# Nanobody substitutions against protoporphyrinogen IX oxidase

The target is the flavodoxin domain of menaquinone-dependent protoporphyrinogen IX oxidase from Clostridia.

Target sequence: MKTLIIYTSQTGFTKRYAEWLAERMSGDLLDLKNAQKKSADYFKDYDAICYGGWAMAGNIVKCKWFLEKAVNWKNKRLAMFCVGGSPNDNPDVEIFLQNALTDEQKKYIRVFYCQGGFNYEKVV

Starting nanobody (VHH), numbered sequentially along the chain: QVQLVESGGGLVQAGGSLRLSCGASGTTSPINSAGWYRQASGKQRELVASILSSGDIEYADSVKGRFTISRDNAKNTVYLQMNSLKPEDTAVYYCKALIRGGTIEKNYWGQGTQVTVSS

Modelled complex:
Amino acid sequence: MKTLIIYTSQTGFTKRYAEWLAERMSGDLLDLKNAQKKSADYFKDYDAICYGGWAMAGNIVKCKWFLEKAVNWKNKRLAMFCVGGSPNDNPDVEIFLQNALTDEQKKYIRVFYCQGGFNYEKVV
Amino acid sequence: QVQLVESGGGLVQAGGSLRLSCGASGTTSPINSAGWYRQASGKQRELVASILSSGDIEYADSVKGRFTISRDNAKNTVYLQMNSLKPEDTAVYYCKALIRGGTIEKNYWGQGTQVTVSS
């Protein structure tokens, strides 16, 4: 299974979680700015694509590009992760995750939350 | 053609030490994050230790206190120092690393090096 992990920031906890995930999944890493420059054919060889960004104002930062592409990637394994300042057991995290995707999008995209501050034990 | 090359494996008596090295050939690009994995005969491959580009390190519980992962950025090399070796550490050890090629960081595996710990 060939995996691509796309992330929104070159520094900070989003990149650290993206690297951790790529290491575990044997995935390739690509930042969002460079992903946006790729043609559609670039992504054909990937069986799984994951997008990571931080949680802000009830949303995953800059996720619109990924969600628009995901409509054409329903044959792939799709996920997002978001990084936030709240502990994983905060009820606001669950509410955020319930509202991060439409009911239709939840049929083919999974969303995970990663607590800001480096806590790999609470991610998957 | 980028390849990871492991070295330092071999036969050692229980209680002994070995140091594994992992370097990249076919490129001058830095190793960004890396991990050591091992696979004993008839078993699944398991993570032993990992080090991220940030310096964050993680160990399997079975090796904590005995094994140390480190990196030398000047030599573009990742190491696994294995102390107090036990027969159950016998396995093929693989290096895996993210290496930048242009705009993408790609994941590469080494071919593995045998470590055999005799009782």

All structures here are computer models, and all binding effects are predicted from them rather than measured.

## T103P

In the starting design, which is the first template, CDR3 residue T103 rests against target N34 and hydrogen-bonds to target K38. Predicted binding under T103P is impaired. The mutant has no reliably modelled pose, so its contacts are unknown. Proline lacks threonine's hydroxyl and restricts the backbone, and either could be costly here.

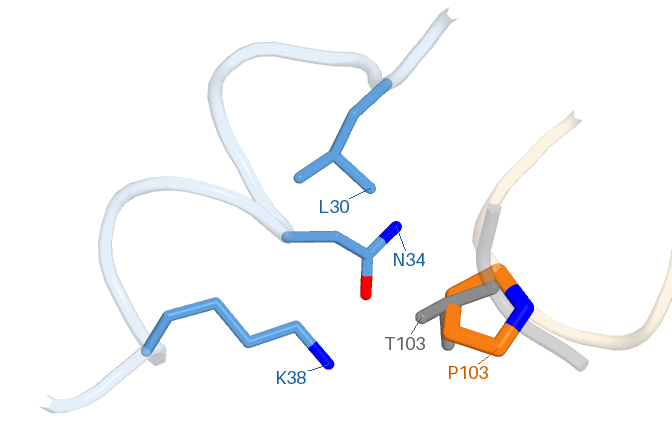
T103P beside target L30, N34 and K38, with the old side chain in gray, the new one in orange and target residues in blue. Here and below, any dashes link polar atoms that lie close in one sampled model; the text follows the consensus of the predictions, so the two can differ.

## T103N

T103N replaces the same threonine, the partner of target N34 and K38, with a neutral amide. This neither helps nor hurts predicted binding. The asparagine stays against N34 and hydrogen-bonds to it, but loses the bond to K38. One polar contact appears to stand in for the other, and the template keeps T103.

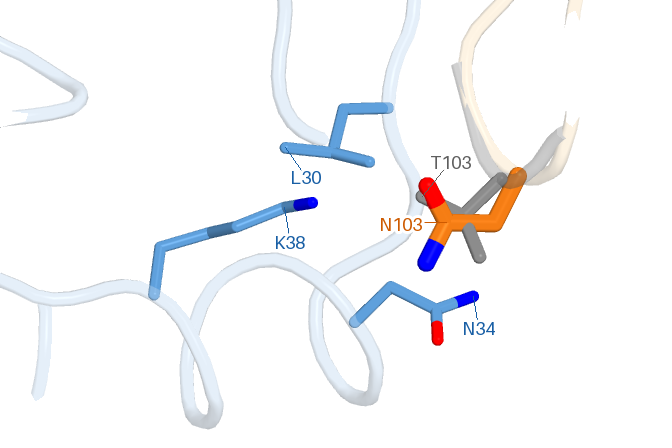
T103N with target L30, N34 and K38.

## G35L

Consider G35L, which adds a bulky side chain to a CDR1 glycine that only grazes target E23. It is expected to leave binding about the same. L35 lies against E23, binder S33 and A34 gain hydrogen bonds to that glutamate, and binder L98 settles against target E19. However, binder Y37 loses its hydrogen bonds to E23, and binder K96 its salt bridge. The gains and losses seem to cancel, and G35 stays.

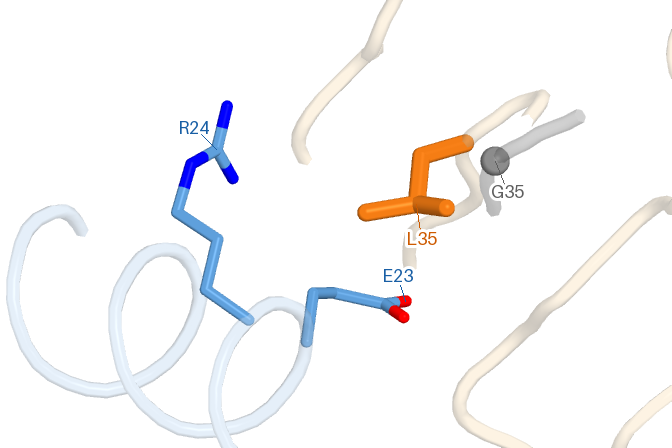
G35L with target E23 and R24.

## S33W, S54A and K96E

On the binder, S33 in CDR1 brushes target E19, and S54 in CDR2 touches target R16. K96 in CDR3 forms a salt bridge with target E23 and hydrogen-bonds to its backbone and to target S26. With all three substitutions, predicted binding is severely impaired.

No dependable pose emerges. Putting a negative charge next to E23 is a plausible cause, as is crowding by the tryptophan, but the mutant does not separate the effects.

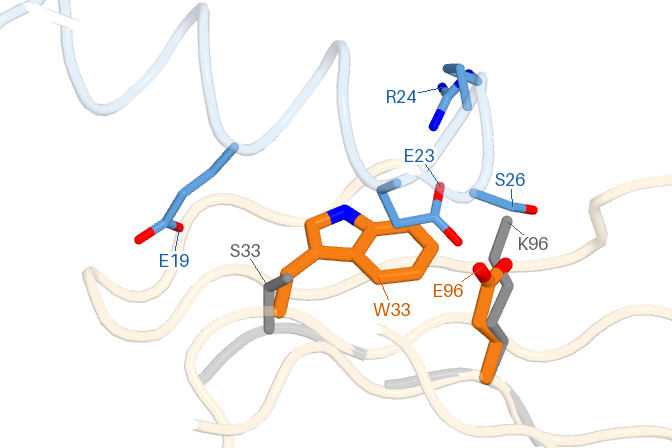
K96E and S33W laid onto the earlier design's pose, with target E19, E23, R24 and S26.

## G35S

G35S puts a small polar side chain on the glycine at the edge of target E23. It makes little difference to predicted binding. The serine hydrogen-bonds to E23, but that carboxylate already has binder Y37 and K96 as partners, which may be why another adds little. The template is unchanged.

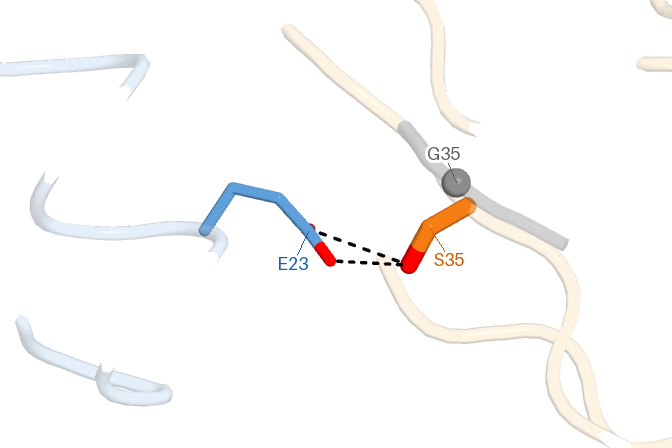
G35S with target E23.

## S53Y

In CDR2, S53 hydrogen-bonds to target E19 through both its backbone and its side chain. Substituting tyrosine is predicted to worsen binding greatly, and the model cannot place the mutant with confidence. Tyrosine also has a hydroxyl, but at the far end of a large ring, so it probably cannot reproduce serine's close fit to this helix residue.

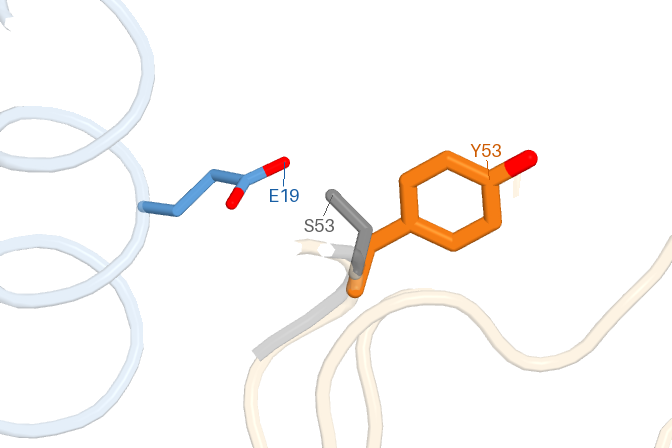
S53Y with target E19.

## T103D

T103D places a negative charge on the CDR3 residue that touches target N34 and hydrogen-bonds to target K38. Predicted binding under this substitution is improved. Aspartate keeps the N34 contact and forms a salt bridge with K38. It is close to threonine in size, so it likely adds charge attraction without disturbing the loop. This mutant becomes the template.

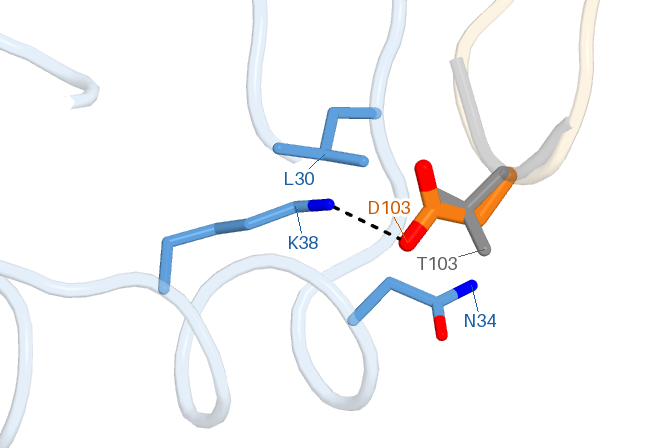
T103D with target L30, N34 and K38.

## G101Q

G101 lies in CDR3 and has no lasting contact with the target. Changing it to glutamine helps predicted binding. Q101 has no lasting contact either, so contacts do not explain the gain, although replacing a glycine might make the loop less flexible. G101Q joins T103D in the template.

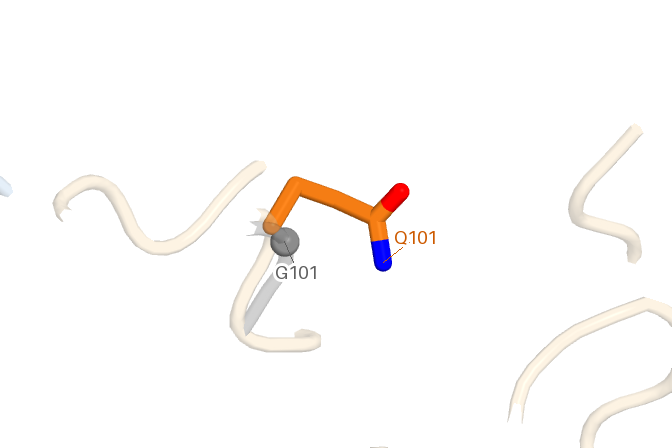
G101Q, with no target residue near enough to be drawn.

## D103R

Consider D103R, which reverses the charge of the binder residue that touches target N34 and pairs with target K38. It is expected to weaken binding sharply. Arginine still reaches N34, but the salt bridge is gone. A positive side chain is probably repelled by K38 and its neighbour, target K37. The template keeps D103.

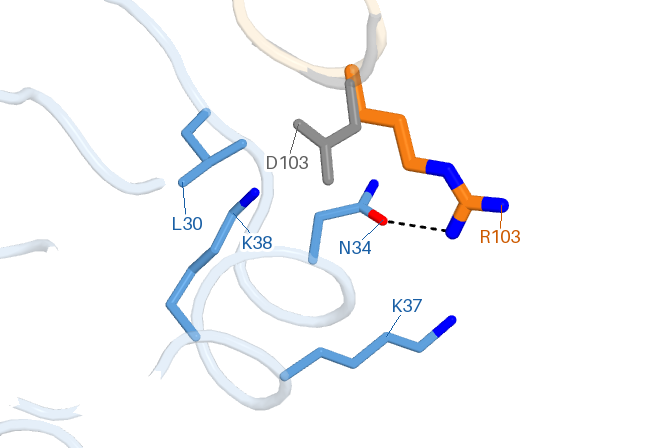
D103R with target L30, N34, K37 and K38.

## S54K

Binder S54 sits against target R16, and S54K makes it long and positively charged. Binding is preserved in the prediction. The lysine also lies against R16, and its flexibility may let it hold its charge away from the arginine. With no gain, the template retains serine.

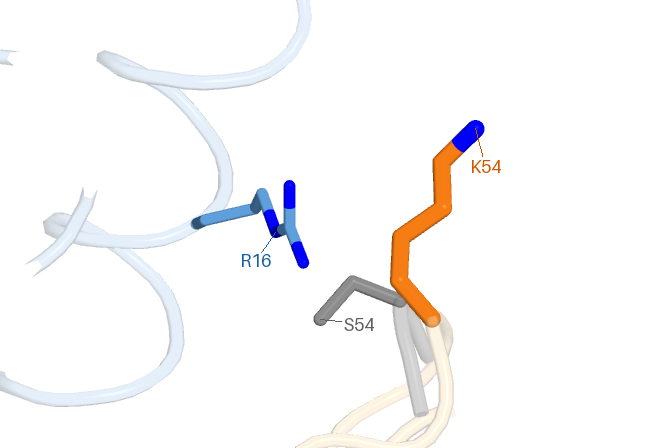
S54K with target R16.

## E58D, Q101R and K106L

In CDR2, E58 hydrogen-bonds to target W20 and forms a salt bridge with target R24. In CDR3, Q101 has no steady partner and K106 leans on target D28. Together, the three substitutions neither help nor hurt predicted binding.

D58 loses its hold on the target, presumably because it is too short. R101 finds no regular partner, and L106 keeps the D28 contact. Either the E58 contacts matter little or the other substitutions offset their loss. None is carried forward.

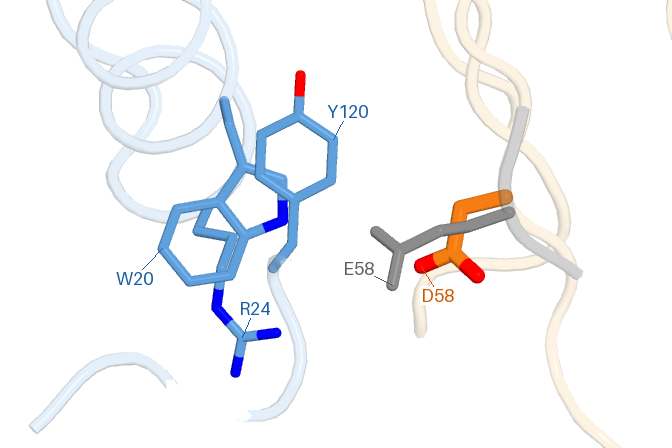
E58D with target W20, R24 and Y120.

## L52I

L52 in CDR2 nestles against target E19, W20 and Y120. Its isomer, isoleucine, is predicted to worsen binding. I52 touches target R16 and E19 but leaves both aromatic rings. Binder D56 also loses a hydrogen bond to Y120, and binder K96 its salt bridge with target E23. Branching nearer the backbone probably fits this surface less well, even though the side chain is still hydrophobic.

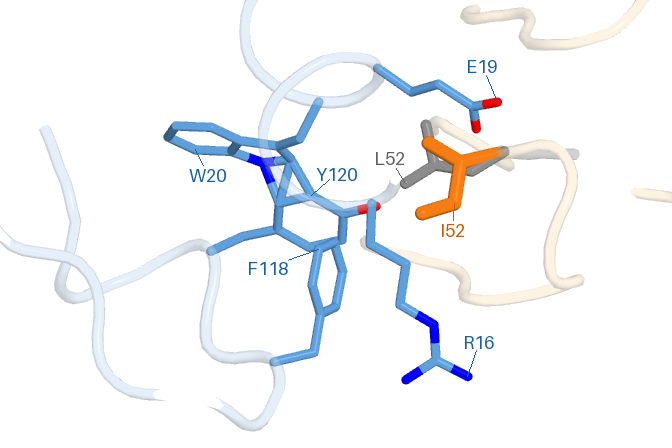
L52I with target R16, E19, W20, F118 and Y120.

## S50D, L52D and S54Q

All three positions are in CDR2: S50 skims target E23, L52 contacts target E19, W20 and Y120, and S54 meets target R16. Predicted binding under these substitutions is heavily impaired, and no trustworthy pose is found. The aspartates would bring negative charge toward E19 and E23 while removing a hydrophobic contact. That is a likely explanation, though no single substitution can be blamed.

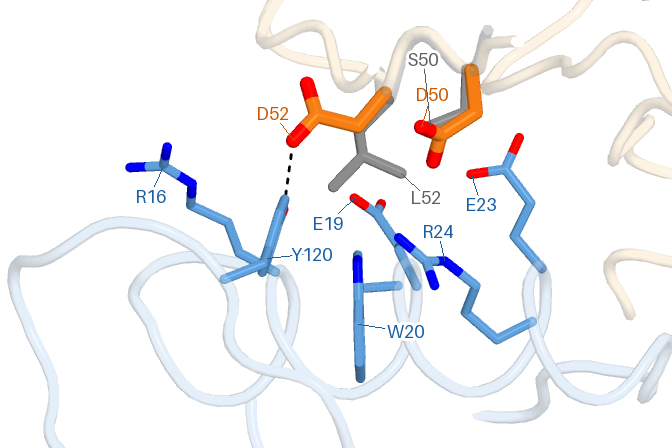
L52D and S50D with target R16, E19, W20, E23, R24 and Y120.

## L98V

L98 in CDR3 makes only light contact with target E19, A22, G27 and L29. Shortening it to valine hurts predicted binding badly. V98 retains just a faint contact with L29. The loss is larger than such light contacts would suggest. Leucine may fill space between the target's helix and strand, or support the shape of CDR3.

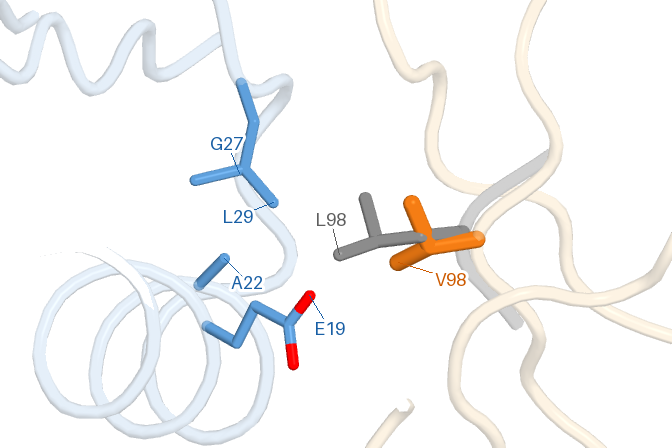
L98V with target E19, A22, G27 and L29.

## L52S

Consider L52S, which swaps the leucine lying against target E19, W20 and Y120 for a small polar residue. It is expected to weaken binding. Serine only grazes E19, binder S54 loses contact with target R16, and binder D56 loses its hydrogen bond to Y120. As with isoleucine, the aromatic contacts disappear, which suggests that leucine's fit against these rings helps seat CDR2.

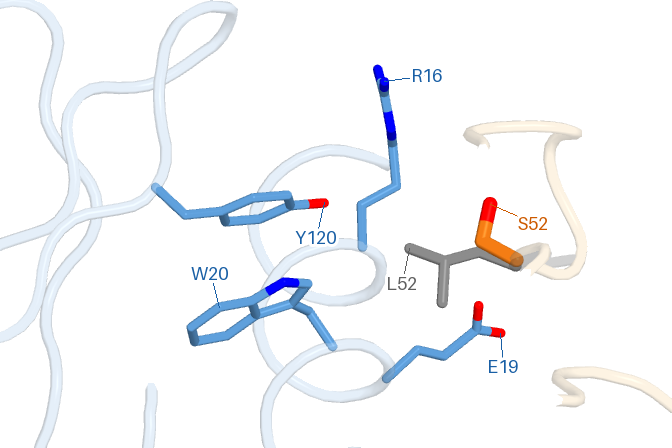
L52S with target R16, E19, W20 and Y120.

## S50R, E105L and N107Q

S50 in CDR2 is only just in contact with target E23. In CDR3, E105 lies against target L29 and shares a backbone hydrogen bond with it, but sits near the like charge of target E19. Binder N107 touches target S26, hydrogen-bonds to the backbone of target G27, and bonds through its own backbone to target D28. With the three substitutions, predicted binding is improved.

R50 lies across target W20, E23 and R24 and forms a salt bridge with E23. L105 keeps both kinds of contact with L29 and removes the like-charge pairing. Q107 retains the asparagine's contacts, fits against G27 and reaches the backbone of target A22. Elsewhere, binder S33 gains a hydrogen bond to E19, binder E58 loses its salt bridge with R24, and binder K106 comes near the positive target K2.

A better charge match to the acidic helix face is a reasonable explanation, but the credit belongs to the set. All three enter the template.

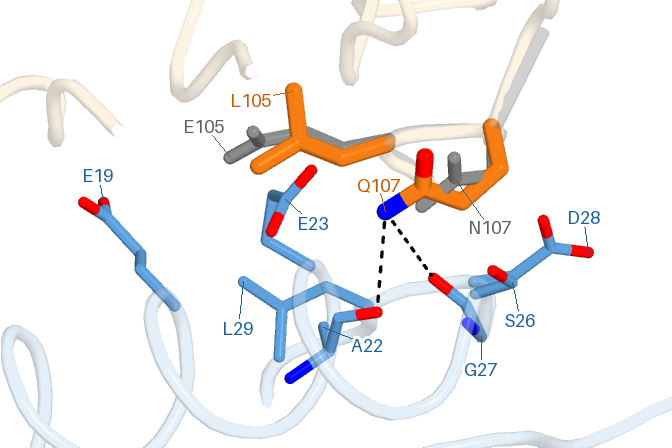
N107Q and E105L with target E19, A22, E23, S26, G27, D28 and L29.

## D103P

In this template, binder D103 still touches target N34 and forms a salt bridge with target K38. Substituting proline hurts predicted binding. P103 rests against target L30 and N34 but cannot pair with K38. The added nonpolar contact apparently does not make up for the lost charge pair, so D103 stays.

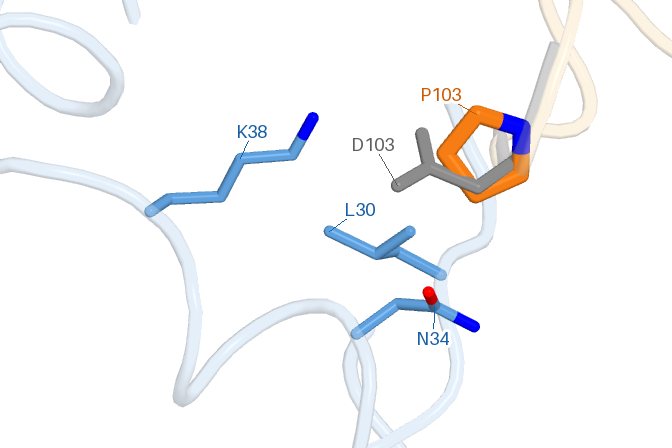
D103P with target L30, N34 and K38.

## The best design

The best design carries S50R, G101Q, T103D, E105L and N107Q. Its interface is modelled with confidence, and its predicted binding is far better than that of the starting nanobody.

Final sequence: QVQLVESGGGLVQAGGSLRLSCGASGTTSPINSAGWYRQASGKQRELVARILSSGDIEYADSVKGRFTISRDNAKNTVYLQMNSLKPEDTAVYYCKALIRQGDILKQYWGQGTQVTVSS

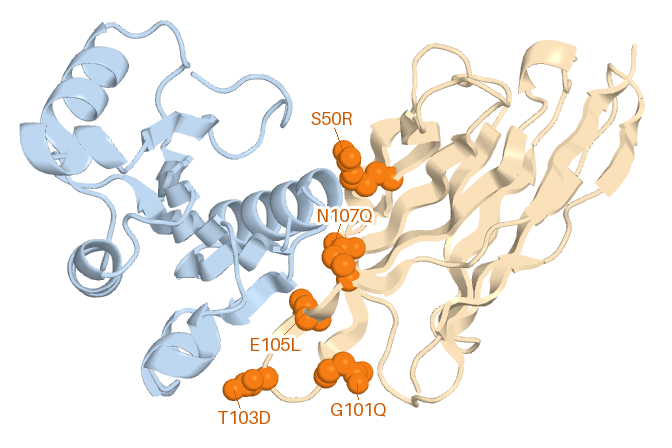
The final complex, with the target in pale blue, the binder in pale orange and side chains that differ from the start as orange spheres.

## What this target wants from a binder

Along the target's helix, the predictions favor positive and polar partners for E19 and E23. Binder R50 and K96 form salt bridges with E23, framework Y37 hydrogen-bonds to it, and S33 and a small S53 hydrogen-bond to E19. Leucine is the preferred residue of those tried at binder position 52, against target W20 and Y120. Next to it, binder D56 pairs with target R16.

Along the target's strand and the loop before it, the models favor a CDR3 that combines backbone hydrogen bonds with close side-chain contact. Binder I104 covers target D28 and L30, L105 lies along target L29, and Q107 reaches target A22 through D28. The support for R50, L105 and Q107 comes only from their combination. Binder position 103 does best with aspartate facing target K38, position 98 prefers leucine to valine, and position 101 prefers glutamine to glycine for reasons the contacts do not reveal.

The predictions argue against arginine or proline at binder position 103, a large ring at 53, and isoleucine or serine at 52. New acidic residues facing target E19 and E23 also look unfavorable, although they appear only in combined mutants. Binder positions 35 and 54 tolerate the single substitutions tried, with no predicted gain.